# Mutating a nanobody against a Bacteroidota nucleoside phosphorylase

The target was pyrimidine/purine nucleoside phosphorylase from Bacteroidota.

Target sequence: MSTTNNESPVAHNSYFDGTVQSLALATDKGKATVGVMKPGKYTFGTAAPEEMIVVAGELNVKLPGEDWAVYYAHQPFSIAANQSFDVSCDNDVAYICYYG

Starting nanobody, numbered sequentially along the chain: QVQLQESGGGLVQAGGSLRLSCAASGRTSSIRYEGWYRQAPGKEREFVATIYRSGSTLYADSVKGRFTISRDNAKNTVYLQMNSLKPEDTAVYYCAAAETDDPHGALHEDGYDYWGQGTQVTVSS

Predicted starting complex, target first:
């Protein structure tokens, strides 16, 4: 269940019964979110082009039309708008996602 | 603070079409994406389609090419145009809306904050 806090200077999002959570920020590259993911398997949707960078941990990623691949800390991947992609992890993962 | 009301469900023959409507009221400016889910008897509720504020859309594989989601911003209404209906499309269809700007949870029901009460669609063979 997603949640927001309108009075907080930092927008907070929570999904998948709290096992994926993110905080919003503005950057010189545009809008971004920094997220934390507990072990599990998740399907993410996209509204705009994204670049996602693993910050900590190891993330298994299945992009549209590709096989599963592992992304390690500091490794980016990109995905187009209007897509879905699958991710999984065996341990905690942190990531940053840039939009647009 | 947001209320959603579905309409347009009913009985239709296989191969036919229906258009569902989801009217939003209350603090509708807070909505960032809206979607449709459906639940057949004895099954879990499943994703059908989502439309983001940007106009971007996502569809479940089972409905791609047959269903179209759209929005009329002046009316605060989201539509689901369902063509080439099959008996397996029979379900209660639920409208849902979310206030979060993070798009990642839209294919899962826990990515939505508000839900309508549902409208029955029955497709006869």
């Amino acid at each position: 269940m997603s949640t927001t806090n309108n009075e907080s200077p930092v927008a907070h999002n929570s999904y998948f019964d709290g096992t994926v959570q993110s905080l919003a920020l503005a950057t010189d590259k545009g809008k971004a979110t920094v997220g934390v993911m507990k072990p599990g398997k998740y399907t993410f949707g996209t509204a705009a082009p994204e670049e996602m960078i693993v910050v900590a941990g190891e993330l298994n990623v299945k992009l549209p039309g590709e096989d599963w691949a592992v992304y390690y800390a500091h490794q980016p991947f990109s995905i187009a708008a209007n897509q879905s992609f699958d991710v999984s992890c065996d341990n905690d993962v942190a990531y940053i996602c840039y939009y647009g | 603070q947001v209320q959603l009301q579905e309409s347009g469900g009913g009985l239709v023959q296989a191969g036919g079409s229906l258009r569902l409507s989801c009217a939003a009221s209350g603090r509708t400016s807070s909505i960032r994406y809206e979607g449709w889910y459906r639940q057949a008897p004895g099954k879990e509720r499943e994703f059908v389609a989502t439309i983001y504020r940007s106009g971007s859309t996502l569809y479940a594989d089972s409905v791609k090419g047959r269903f179209t989601i759209s929005r009329d911003n002046a009316k605060n209404t989201v539509y689901l145009q369902m063509n080439s209906l099959k008996p397996e499309d029979t379900a209660v269809y639920y409208c849902a809306a979310a206030e979060t700007d993070d798009p990642h949870g839209a294919l899962h029901e826990d990515g939505y904050d508000y839900w309508g009460q549902g409208t029955q669609v029955t497709v006869s063979s």

Every structure here, and every gain or loss in binding, was a computational estimate rather than a measurement.

## Y52N and G111N

In the nanobody's CDR2 loop, Y52 rested against target T46 and A47, while G111 in CDR3 grazed target S2 and Y15. The takeaway for this pair was that predicted binding deteriorated sharply.

The mutant could not be placed reliably on the target. Losing the aromatic ring may have hurt, as may replacing a flexible glycine.

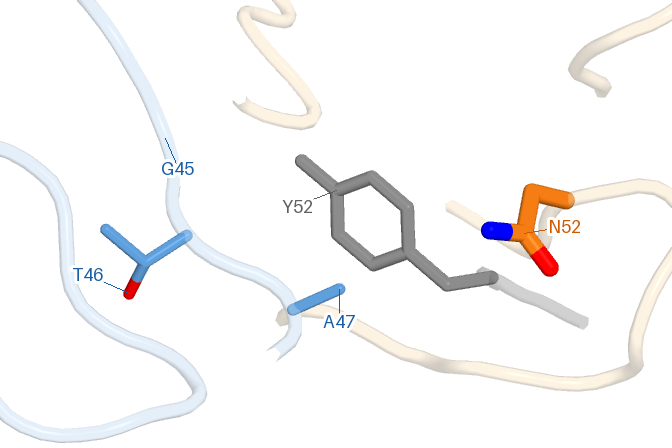
Y52N beside target G45, T46 and A47, with the old side chain gray, the new one orange and target residues blue. Each close-up shows one of several predicted models, with close polar atoms joined by dashes; the discussion ignores those that don't recur across predictions.

## R53W and T57D

Both positions lay in CDR2, where R53 had no consistent target contact and the T57 backbone hydrogen-bonded to target N82. Predicted affinity rose, and this mutant became the parent sequence.

W53 settled against target A47, D57 added a side-chain bond to N82, and nanobody P103 gained contact with target T46 and A47. Either the extra packing or the new bond could have helped.

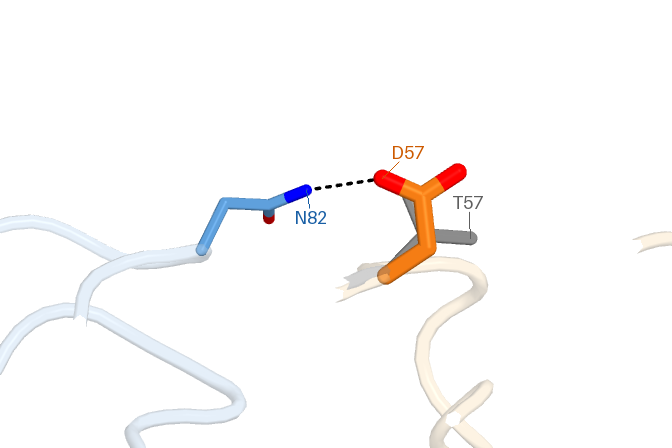
T57D beside target N82.

## S56G, E99D and H108D

CDR2's S56 hydrogen-bonded to target N82 and the A47 backbone. In CDR3, E99 had no lasting contact and H108 leaned on target F16. The triple mutant was predicted to outperform the parent sequence, and replaced it.

D108 stayed against F16 and took over a bond to its backbone from nanobody D110. G56 only brushed N82, D99 grazed target T4, and nanobody D57 lost its N82 bonds. With bonds lost overall, the contacts did not readily explain the gain.

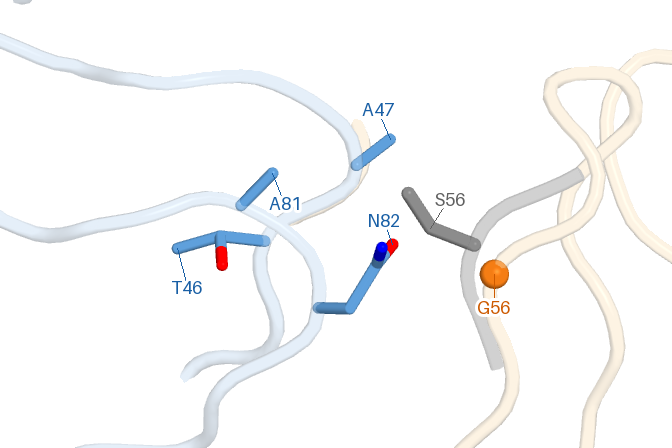
S56G among target T46, A47, A81 and N82.

## D101T and D102K

In CDR3, D101 formed a salt bridge with target K31, while D102 touched target N13, Y15 and T33 and hydrogen-bonded to S22. The computed effect on binding was strongly unfavorable.

No dependable bound structure emerged. Removing two negative charges and adding a positive one probably suited the area around K31 poorly.

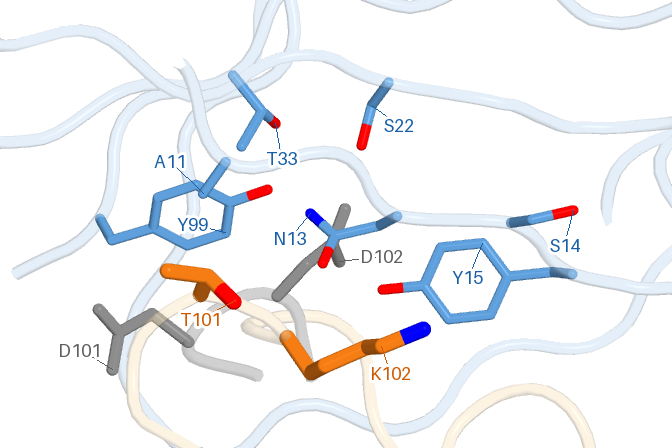
D102K and D101T near target N13, Y15, S22 and T33.

## R27S and T100N

CDR1's R27 skimmed target N6, and CDR3's T100 hydrogen-bonded to target N13. The upshot was weaker predicted binding.

S27 made no stable contact, and N100 touched N13 without bonding to it. Asparagine may have had the wrong geometry to replace threonine's hydroxyl, although neither mutation was tested alone.

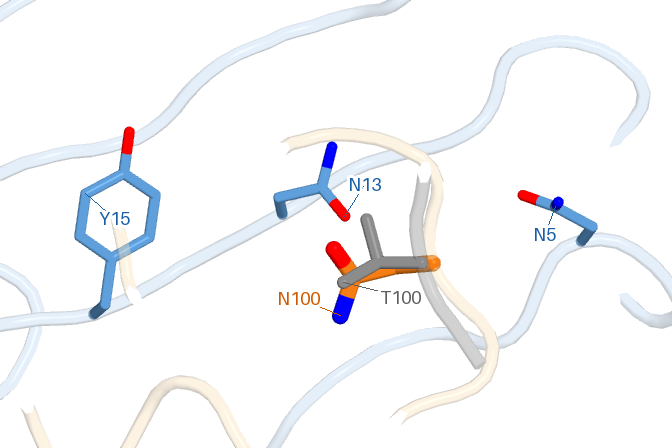
T100N with target N5, N13 and Y15.

## T100E and H104W

Nanobody T100 bonded to target N13. Further along CDR3, H104 nestled among target F44, E50, C97 and Y99, hydrogen-bonding to E50 and, backbone to backbone, to G45. Modelled affinity fell far below that of the parent sequence.

W104 reached additional target residues, including M52 and Y95, and kept the E50 bond but lost the one to G45. E100 disengaged, and nanobody D102 lost its bond to target S22. The bulkier ring may have filled the pocket at the expense of the loop's fit.

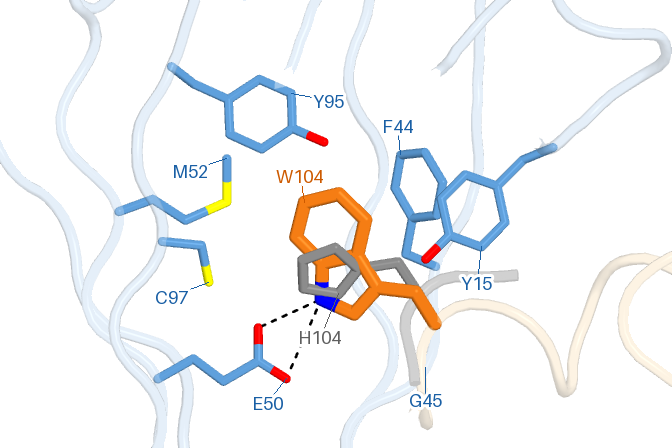
H104W among target F44, G45, E50, M52 and Y95.

## Y52W and D57T

In CDR2, Y52 lay against target T46 and A47, while D57, here reverted to threonine, only grazed target N82. This pair beat the parent sequence in predicted binding and was carried forward.

W52 preserved the packing and added hydrogen bonds to N82 and the T46 backbone, while nanobody P103 gained contact with target G45. T57 remained marginal. A larger ring with a hydrogen-bond donor plausibly suited this patch, though the reversion may also have contributed.

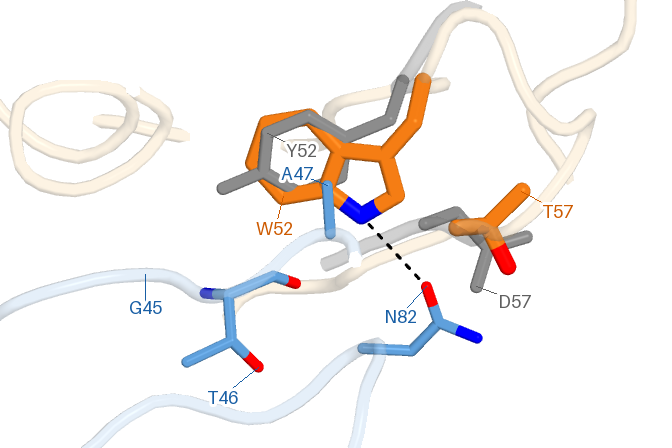
Y52W and D57T beside target G45, T46, A47 and N82.

## S54N and G111S

CDR2's S54 lightly touched target A47, as CDR3's G111 did target Y15. The predicted effect on binding was unfavorable.

N54 bonded to the A47 backbone, and S111 pressed against Y15 and bonded to the target's F16 backbone. However, nanobody W52 lost its hydrogen bonds and D101 its salt bridge, so the new contacts may have displaced more valuable ones.

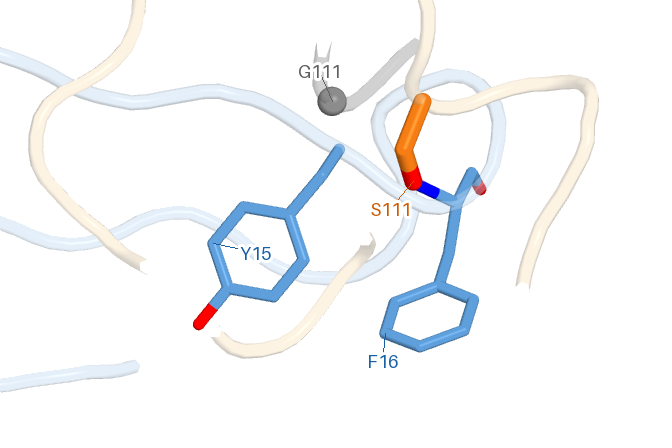
G111S next to target Y15 and F16.

## D101N and L107Q

Within CDR3, D101 paired with target K31, and L107 skirted target T43, F44, G45 and S84. The verdict was that computed binding deteriorated.

Q107 gained a hydrogen bond to S84, but neutral N101 scarcely reached K31, and nanobody W53 left target A47. The new bond probably could not repay the lost charge pairing and packing.

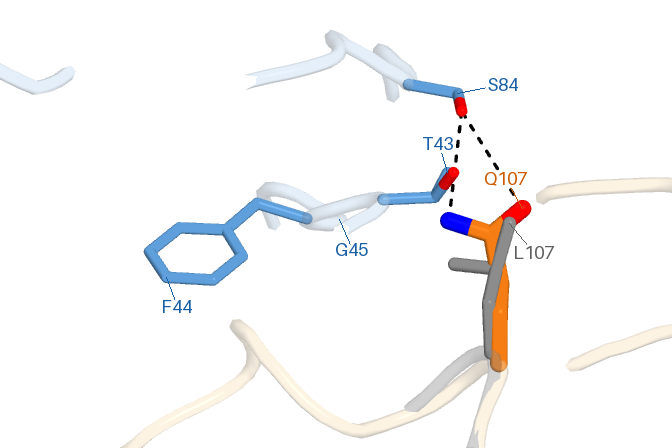
L107Q alongside target T43, F44, G45 and S84.

## D102R and D110M

Both CDR3 aspartates touched target Y15. D102 hydrogen-bonded to target Y15 and S22, and D110 to the backbones of target M1 and D17. For this mutant, expected affinity dropped steeply.

The nanobody shifted, and both new residues ended up at the target's N-terminus around S2. Nanobody W52 also lost its hydrogen bonds, suggesting that one or both aspartates helped align the whole interface.

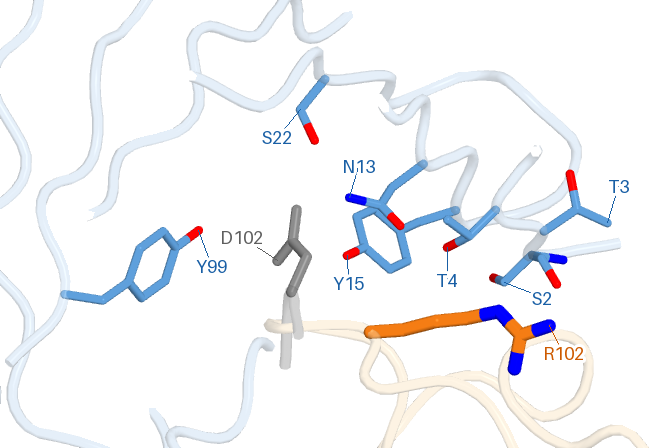
D102R with target S2, N13, Y15 and S22.

## R27Q and P103D

CDR1's R27 had no regular partner, whereas CDR3's P103 fitted against target G45, T46, A47 and Y99. The mutant was predicted to underperform the parent sequence badly.

Q27 stayed unengaged. D103 bonded to the A47 backbone and took target K31 from nanobody D101, merely exchanging salt bridges while giving up much of the packing. Proline's rigid, nonpolar ring was probably the better fit.

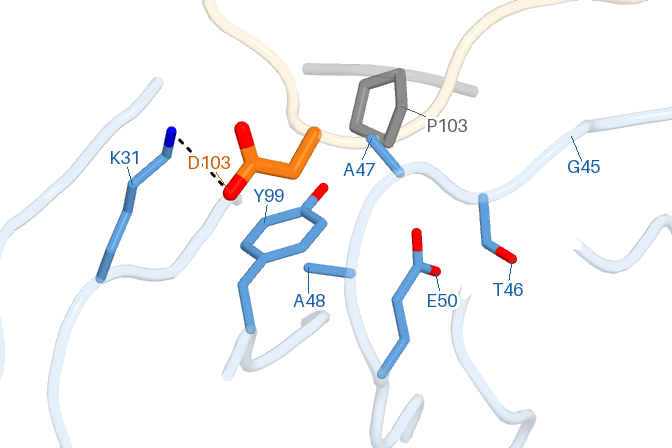
P103D among target K31, G45, T46, A47 and Y99.

## P103K and H104Q

Nanobody P103 lined target G45 through A47, and its neighbor H104 occupied the target's F44 and E50 pocket. Replacing both was highly unfavorable for modelled binding.

K103 moved to target N13. Q104 still bonded to E50 but lost target G45, C97 and Y99. Keeping the E50 bond was apparently insufficient without the shape of the two rings.

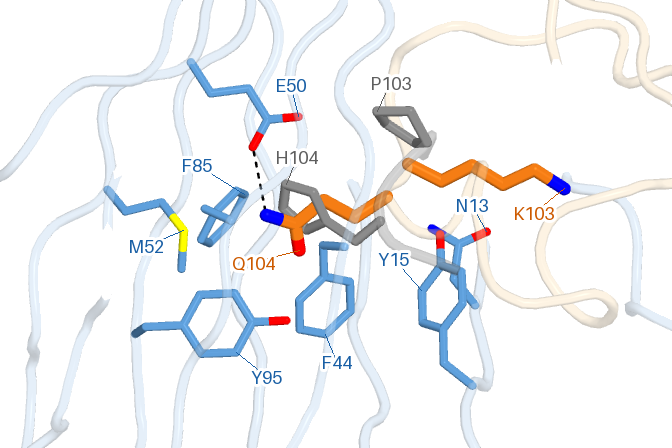
H104Q and P103K near target N13, Y15, F44 and E50.

## G56M and L58D

In CDR2, G56 brushed target N82 and L58 sat against target Q83 and S84. The takeaway here was much weaker predicted binding.

M56 made fuller contact with N82, but nanobody W52 lost its bond there, and D58 hardly reached S84. Methionine may have crowded W52, while aspartate lacked leucine's nonpolar surface.

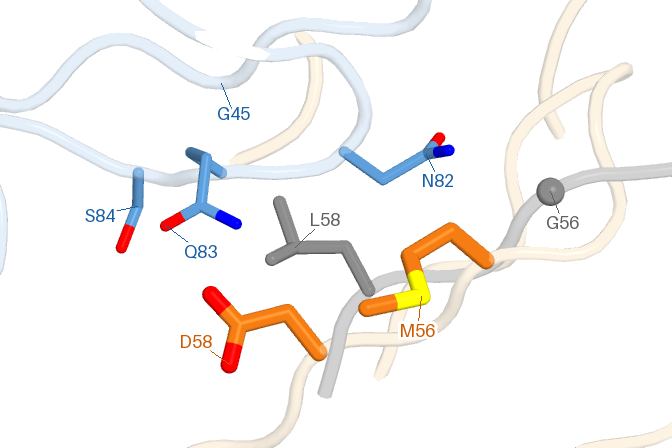
L58D and G56M beside target G45, N82, Q83 and S84.

## W52V, H104F and D110I

Nanobody W52 engaged target T46, A47 and N82; H104 bonded to target G45 and E50; and D110 held the target's M1 and D17 backbones. Computed affinity plunged relative to the parent sequence.

No trustworthy binding arrangement was found. All three replacements removed side-chain hydrogen-bonding groups, a plausible cause that could not be pinned on one position.

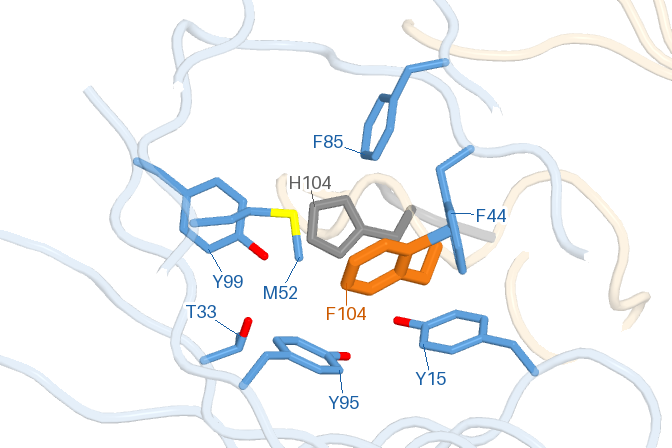
H104F among target Y15, F44, M52, Y95 and Y99.

## L58F and D108T

CDR2's L58 contacted target Q83 and S84, while CDR3's D108 touched target F16 and bonded to its backbone. In predicted binding, this mutant trailed the parent sequence by a wide margin.

Both new residues kept their packing partners, and the F16 backbone bond passed to nanobody D110. These modest changes did not explain so large a loss.

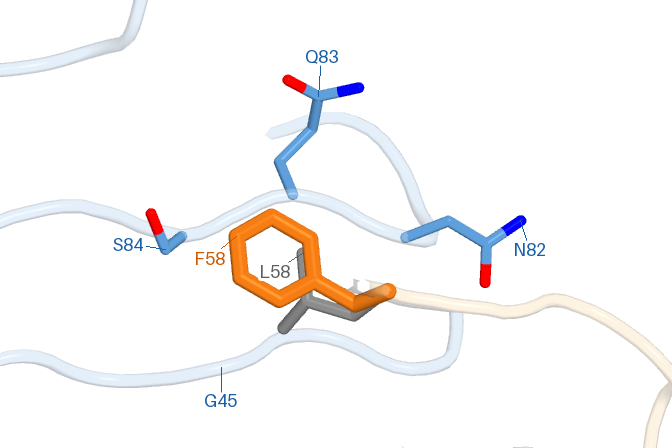
L58F next to target G45, N82, Q83 and S84.

## G56S and D102F

Nanobody G56, here returned to serine, grazed target N82, and D102 bonded to target Y15 and S22. The modelled effect on binding was severely unfavorable.

The complex could not be predicted with confidence. Because serine had been accommodated earlier, the likelier culprit was bulky phenylalanine in a site that had held a small polar group.

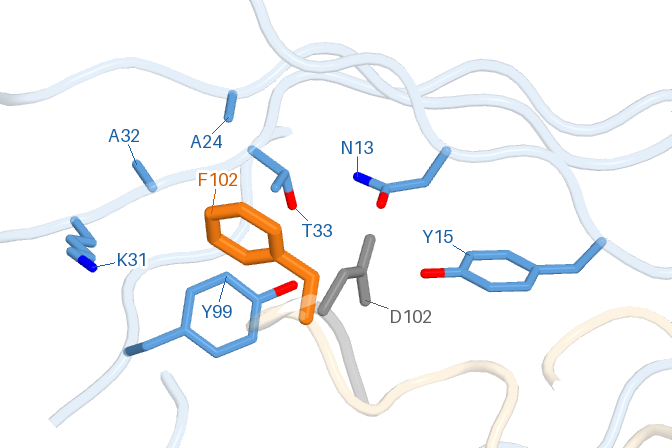
D102F near target N13, Y15, K31, T33 and Y99.

## W52Y and D102P

Nanobody W52 hydrogen-bonded to target T46 and N82, and D102 to target Y15 and S22. The result was a steep deterioration in predicted binding.

Y52 kept the T46 bond but not the N82 one, and P102 kept the Y15 bond but lost S22. Nanobody T100 and P103 also lost contacts, suggesting that proline distorted the surrounding loop.

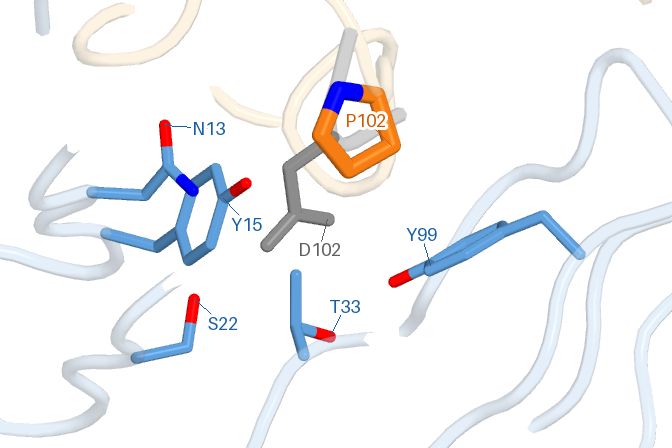
D102P among target N13, Y15, S22, T33 and Y99.

## What this target wants from a binder

The best design carried Y52W, R53W, S56G, E99D and H108D, with position 57 back at threonine. It was predicted to bind far better than the start, through a confidently modelled interface.

Final sequence: QVQLQESGGGLVQAGGSLRLSCAASGRTSSIRYEGWYRQAPGKEREFVATIWWSGGTLYADSVKGRFTISRDNAKNTVYLQMNSLKPEDTAVYYCAAADTDDPHGALDEDGYDYWGQGTQVTVSS

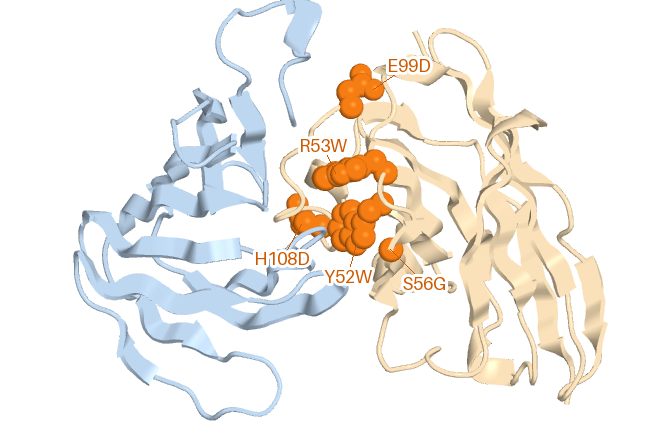
The final complex, with the target pale blue, the nanobody pale orange and side chains that differ from the start as orange spheres.

In CDR2, the predictions favored tryptophans at 52 and 53 against the target's T46 and A47 patch, glycine at 56, and leucine at 58 against target Q83 and S84.

In CDR3, they favored proline at 103 along target G45 through A47, and histidine at 104 in the target's F44 and E50 pocket. Around these, short polar or acidic residues did best: T100 for target N13, D101 for target K31, D102 for target Y15 and S22, and D108 and D110 for the target's F16 and D17 backbones.

Mutations always came in groups, so these individual preferences remained inferences. Still, every mutant that altered nanobody D102, P103 or H104 was predicted to bind far worse. The predictions argued against disturbing that stretch, neutralizing nearby aspartates, or adding contacts at the cost of established hydrogen bonds.